Q: The target is a GNAT family N-acetyltransferase from Streptomycetaceae.

Target sequence: MRYPVQEPLPFEDLPEVPTASPWCQRWREGRHTWAHVRDGGFDARRYTVDVIPDEPAKAFVLAHHYSGSYPAATHRLALYETSTGERRLSGVAVFGVPVSEAVLTKPLPQLRPYTESLVCLRFVLLDECPGNSESWFLARCFDALLAAGVRGVVSFADPVPRRTASGALVMPGHVGTIYAATNAVYAGRATARTVKLLPDGTVFHDRAAQKIRRQEQGCEYAAAQLTALGAPQIRPGSDPALWLREALAAVGARNLRHRGVHRWVFRLGRNRREREQIKLGLPAQRPYPKQPDPEAIAF

Starting minibinder: MSKKEEKLAKLEKAAIHKSAEKSFEKLAEENKNNEKLYKKYKELHKIREKKFDEAYEELKADGVSMEELMEFIESLLKP

This is the structural model for those sequences.
Amino acid sequence: MRYPVQEPLPFEDLPEVPTASPWCQRWREGRHTWAHVRDGGFDARRYTVDVIPDEPAKAFVLAHHYSGSYPAATHRLALYETSTGERRLSGVAVFGVPVSEAVLTKPLPQLRPYTESLVCLRFVLLDECPGNSESWFLARCFDALLAAGVRGVVSFADPVPRRTASGALVMPGHVGTIYAATNAVYAGRATARTVKLLPDGTVFHDRAAQKIRRQEQGCEYAAAQLTALGAPQIRPGSDPALWLREALAAVGARNLRHRGVHRWVFRLGRNRREREQIKLGLPAQRPYPKQPDPEAIAF
Amino acid sequence: MSKKEEKLAKLEKAAIHKSAEKSFEKLAEENKNNEKLYKKYKELHKIREKKFDEAYEELKADGVSMEELMEFIESLLKP
Repeated sequence: MRYPVQEPLPFEDLPEVPTASPWCQRWREGRHTWAHVRDGGFDARRYTVDVIPDEPAKAFVLAHHYSGSYPAATHRLALYETSTGERRLSGVAVFGVPVSEAVLTKPLPQLRPYTESLVCLRFVLLDECPGNSESWFLARCFDALLAAGVRGVVSFADPVPRRTASGALVMPGHVGTIYAATNAVYAGRATARTVKLLPDGTVFHDRAAQKIRRQEQGCEYAAAQLTALGAPQIRPGSDPALWLREALAAVGARNLRHRGVHRWVFRLGRNRREREQIKLGLPAQRPYPKQPDPEAIAF
Repeated sequence: MSKKEEKLAKLEKAAIHKSAEKSFEKLAEENKNNEKLYKKYKELHKIREKKFDEAYEELKADGVSMEELMEFIESLLKP
């Protein structure tokens, strides 16, 4: 079972940093779309949204999402552009279930988790999609989920940029700009926590560490993440907890105090009245976040 | 909404349930050695299987056979 959403992290105030919206702002900030009625704007007639199989969704997410990772999803939808007579995969949204039900029940206590509420795990469109494509696609995804009985979605935006030890940007930091353009509710930061940052810019998760210490199924993949970065091989008969400590030190893992991801909550319904009937278990917060956190210091 | 658009919406609803059903089945198999997670995913699989059956009954009332529904669903899975 996979749950790719970042664990809650401790809260701290953050200095202002330059913001880059990696998907929509360049498309919205270009003078192109509104000045060119025929060629410039989003035209919903050129797009459809349909269920997509896991394999092509995975390929698209791995190729186009900044995380370079694909979680185990339970619901998958695709944005297809259809103006040329053949449909072209232009976006993917995947939704799934968290290991901890509290991720869903805390913000949406009236909804049955997993059946009536889900987490948005990945949401990615091609850069050439015109402005407003994201909000339209997300709305169509919610229409499909609502038809299937889903009444709530929780999404997280990780605002902490991360780089490799060599300085290559792995994760630019997100605040949920596309969610702010919808009827989503900002529910503040999830719990802050300390994460292990590896020199390739990835996070070594507490669950991966637990699998190694307890020698649970799949621990070899977690260990491989470290040995790929130069950690020593596990010797037969060695203490796994001791090995893990030495392996993290050997690769130069650093603690990063993550101040908490931004939590966005969607209540799904055919109209505002239906959506507002769903009680929020967390207070709506303002102002909406506008800038990423300070850069995570690579090595 | 036209009858054609309404029929397509029902087909898509059934496809979403079938897709989720397959996903929970896979999650259960991937976690067969974790009794708590296995039981949870098996139950969710049963829930989605029931929802698919209910969605099919709506389509059946519109004259759609299971063969036609499964052909539609499999067309979505084709690369």

All structures and effects on binding discussed here are predicted by a model, not measured in experiments.

What does E12M do to the binder?

A: E12, on the binder's first helix, sits close to the target's D50, another negative charge. Methionine there is expected to help, and this mutant becomes the incumbent. M12 lies against the target's D50 and V51, on a strand, so the gain probably comes from trading a repulsion for a snug, uncharged contact.

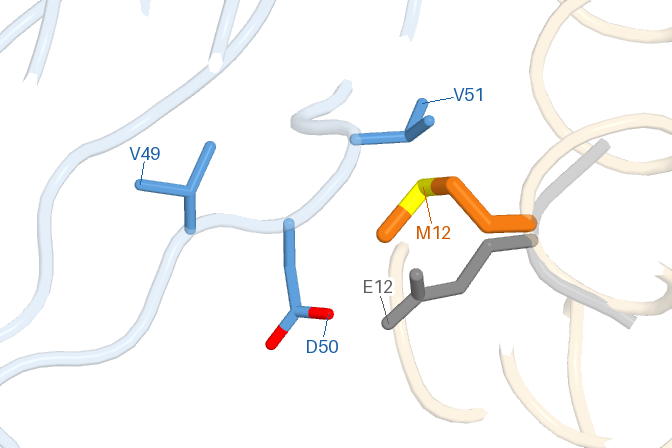
E12M is shown with the old side chain in gray, the new one in orange, and target residues V49, D50 and V51 in blue. Here and below, any dashes link polar atoms that lie close in one sampled model; some don't hold up in repeat predictions, and the text doesn't count them.

Q: With M12 in place, what about F24K?

A: F24, also on the first helix, rests against the target's T74 and V97. By the model, the mutant is far less likely to bind, so F24 stays. The binder adopts a different pose, with K24 meeting the target's A44, R45 and W136 and hydrogen-bonding to the backbone of Y47. The original patch seems to need a nonpolar partner, a role a charged lysine fills poorly.

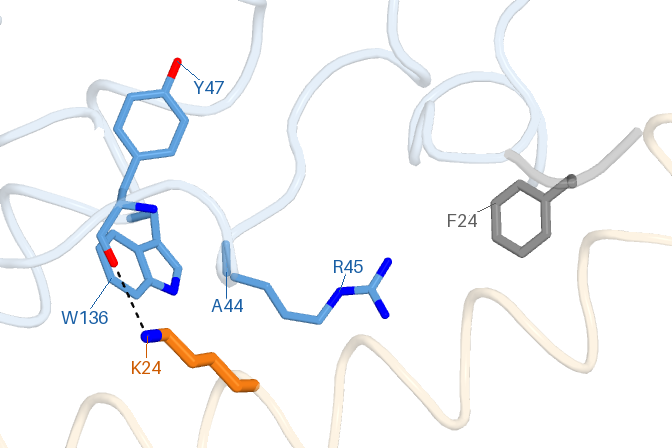
F24K is shown with the old binder laid onto the new pose, beside target residues A44, R45, Y47 and W136.

Q: How does S23E fare?

A: S23, one position earlier, touches the target's T74 and hydrogen-bonds to R76. This mutation is expected to hurt badly and is not kept. E23 contacts both residues and forms a salt bridge with R76, but it also comes near the target's D54. Repulsion between the two acids may offset the bridge, though that is a tentative reading.

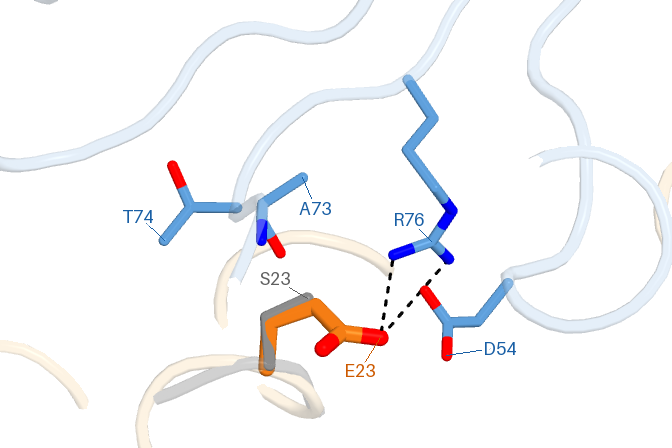
S23E appears with target residues D54, A73, T74 and R76.

Q: And L27V?

A: L27, farther along the first helix, only grazes the target's A72, T74 and V97. Valine makes the design much less likely to bind, by the model, and the incumbent stands. V27 just brushes A72, while the binder's M12 loses the target's V51 and its K40 gains a hydrogen bond to the target's Y114. Valine's shorter reach and poorer fit in helices could both contribute.

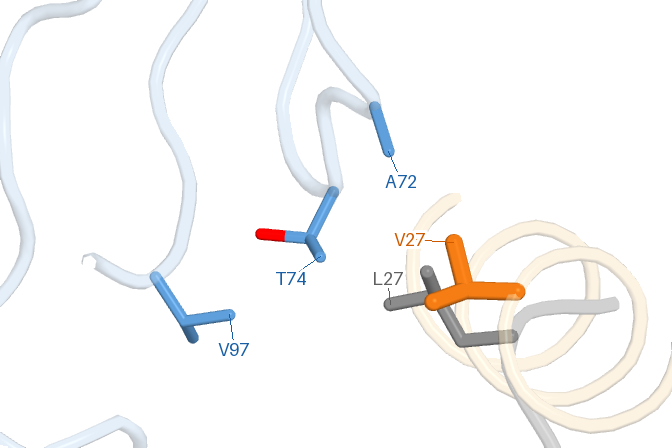
L27V is drawn beside target residues A72, T74 and V97.

Q: What happens with K40L?

A: K40, on the second helix, forms a salt bridge with the target's E101 and leans on Y114. The swap is expected to hurt a great deal, so lysine is retained. L40 still meets Y114 but cannot pair with E101, and the binder's R48 shifts a hydrogen bond from the target's Y114 backbone to that of A148. The missing charge pair is the likeliest cause.

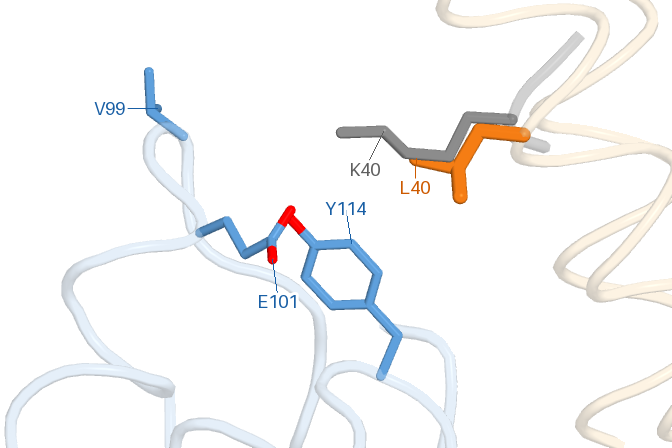
K40L is shown with target residues V99, E101 and Y114.

Q: What is the effect of L76V?

A: In the incumbent, L76 on the third helix contacts the target's D50. The mutant is about as likely to bind, by the model, and is not carried forward. V76 touches both D50 and V51, while the binder's A20 loses contact with the target's H75. Either nonpolar side chain appears adequate here.

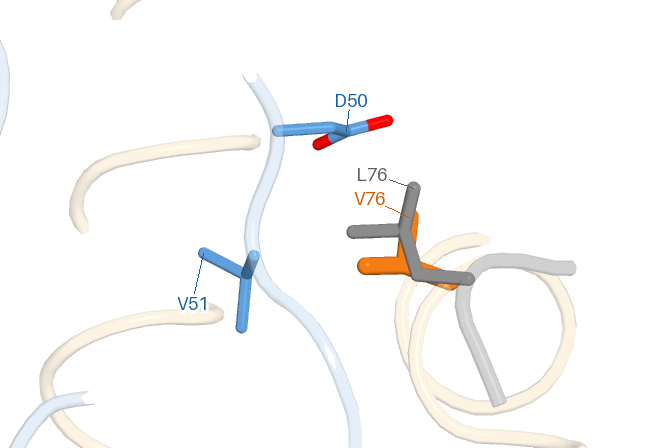
L76V appears next to target residues D50 and V51.

Q: How about A9M?

A: A9, early in the first helix, has no lasting contact with the target. By the model, this mutant is more likely to bind, making A9M/E12M the incumbent. M9 reaches A147 on a target helix, which suggests that the longer side chain covers a nonpolar spot beyond alanine's reach.

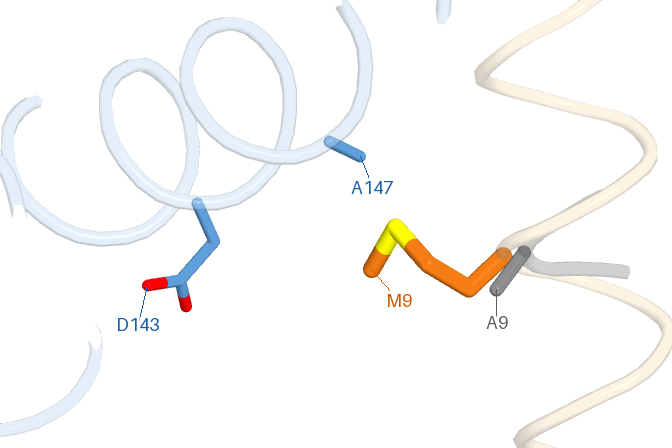
A9M is drawn with target residues D143 and A147.

Q: What does A15I do on that background?

A: A15, on the first helix, makes only glancing contact with the target's V51. Isoleucine is expected to make little difference, so alanine stays. I15 settles against V51 and the binder's P79 picks up the target's E55, but its L76 comes away from the target's D50. The gains and the loss may simply cancel.

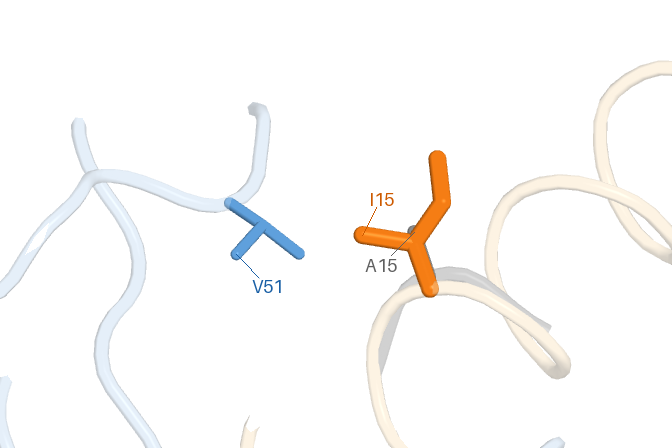
A15I is shown beside target residue V51.

Q: And N34Q?

A: N34 lies in a binder loop and makes no consistent contact with the target. The mutant is far less likely to bind, by the model, and is set aside. It cannot be placed reliably on the target, so there are no contacts to explain the result. Asparagine can adopt turn shapes that glutamine favors less, but a role in shaping this loop is only a guess.

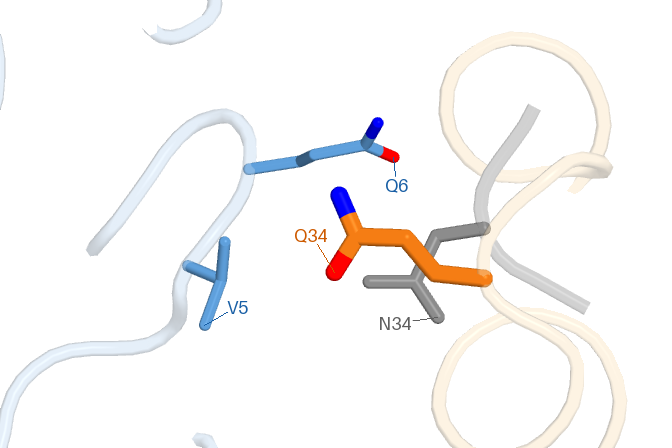
N34Q is shown with the mutant laid onto the incumbent's pose, along with target residues V5 and Q6.

Q: What comes of L8K?

A: L8, on the first helix, has no regular partner on the target. Lysine is expected to help, and the incumbent is now L8K/A9M/E12M. K8 forms a salt bridge with the target's D50. Elsewhere, the binder's K40 adds packing against the target's E101, and its R48 gains a hydrogen bond to the target's H75 while losing one to the T115 backbone. The new charge pair probably drives the gain, using the same acid that E12 once faced.

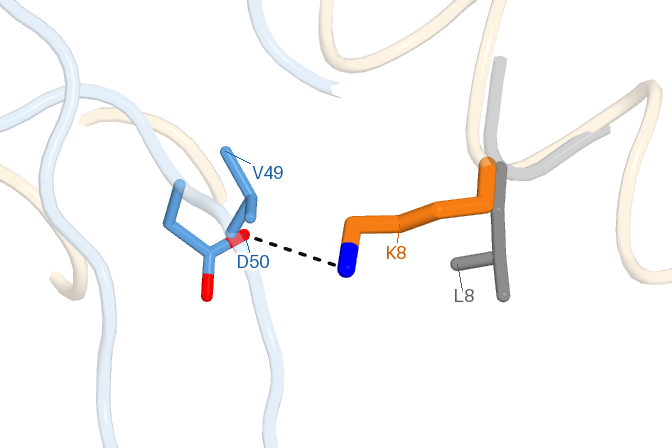
L8K appears with target residues V49 and D50.

Q: How does S23E fare on this incumbent?

A: The binder's S23 still touches the target's T74 and hydrogen-bonds to R76. Here the mutation is expected to neither help nor hurt, and serine is kept. As before, E23 contacts T74, forms a salt bridge with R76 and sits near D54, so these contacts do not explain why the earlier penalty disappears. The background now includes L8K/A9M, which may together make the interface more forgiving.

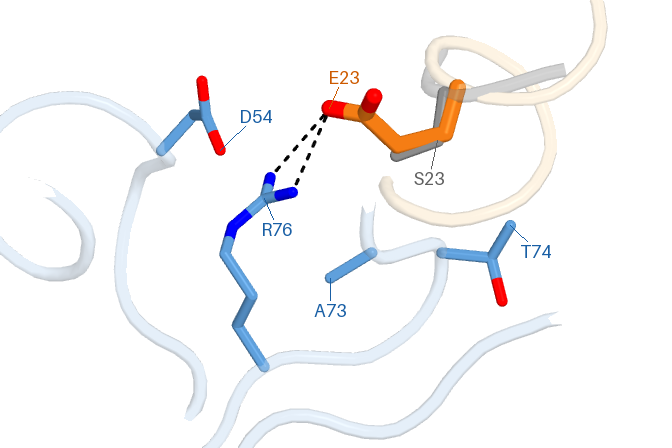
S23E is drawn among target residues D54, A73, T74 and R76.

Q: What about R48H?

A: R48, on the second helix, hydrogen-bonds to the target's H75 and the backbone of Y114. The modelled likelihood of binding hardly moves, and the incumbent is unchanged. H48 only skims the target's H75, Y114 and T115, while the binder's H17 gains a hydrogen bond to the target's A148 backbone. That bond may compensate, or the arginine's bonds, which shift from mutant to mutant, may be worth little.

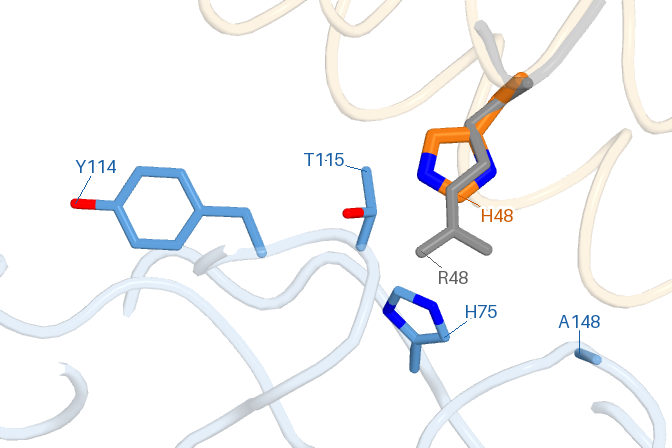
R48H is shown with target residues H75, Y114, T115 and A148.

Q: What does M12A do?

A: The binder's M12 lies against the target's D50 and V51. Cutting it back to alanine is expected to hurt severely, so methionine remains. A12 holds no stable contact, and the salt bridge from the binder's K8 to D50 disappears too. The binder's K40 loses its packing against the target's E101, its R48 trades the target's H75 for the T115 backbone, and its A20 touches H75 again. Since alanine is also uncharged, methionine's value seems to go beyond removing an acid: its bulk probably helps seat this end of the helix.

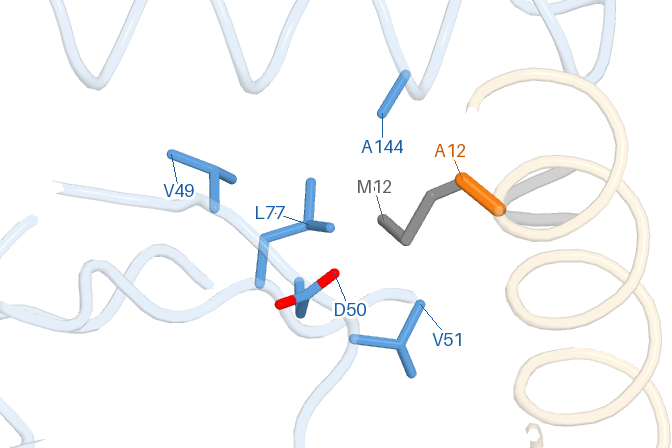
M12A appears with target residues including V49, D50, V51 and A144.

Q: And L27A?

A: The binder's L27 now lightly brushes the target's A72 and T74. With alanine, the design is less likely to bind, by the model, and leucine stays. A27 has no persistent contact with the target. Both smaller replacements fall behind, which suggests that leucine fills space or supports the binder in ways its light contacts understate.

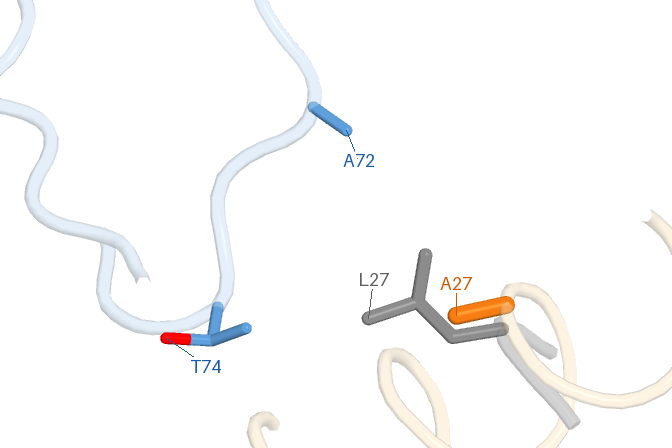
L27A is drawn beside target residues A72 and T74.

Q: Which design comes out best overall?

A: It is L8K/A9M/E12M, which has a confidently predicted interface and, by the model, is far more likely to bind than the starting design.

Its sequence: MSKKEEKKMKLMKAAIHKSAEKSFEKLAEENKNNEKLYKKYKELHKIREKKFDEAYEELKADGVSMEELMEFIESLLKP

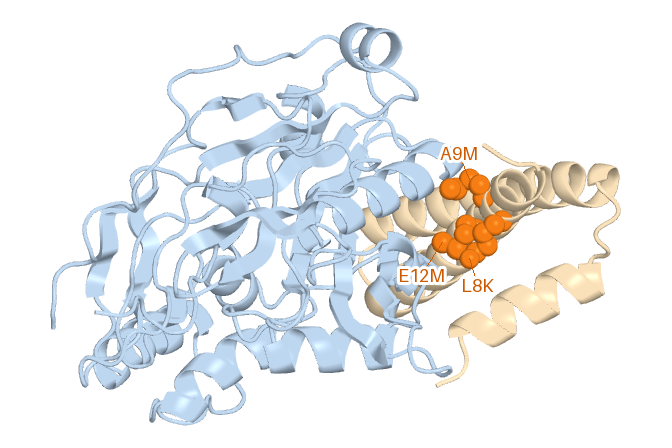
The whole final complex is shown with the target in pale blue, the binder in pale orange, and the side chains that differ from the start as orange spheres.

Q: What does this target want from a binder?

A: The predictions favor a first helix with a positive charge at position 8 to pair with the target's D50, and long nonpolar side chains, here methionines, at 9 to reach the target's A147 and at 12 to cover D50 and V51. Farther along that helix, they favor phenylalanine at 24 against the target's T74 and V97, with leucine nearby at 27. Serine at 23 suffices to engage the target's R76. On the second helix, they favor lysine at 40, which offers a charge to the target's E101 and a nonpolar stem to Y114.

Other modelled contacts, including the binder's I16 with the target's A144 and A148, S19 with R76, L44 with Y114 and I47 with T115, are never probed by mutation, so their weight is unknown. Binder positions 15, 48 and 76 each tolerate the one alternative tried.

In the binder, the predictions argue against an acid or a tiny side chain at 12, lysine at 24, smaller residues at 27, losing the charge at 40, and glutamine in place of the loop's N34. Glutamate at 23 is at best neutral, despite its salt bridge.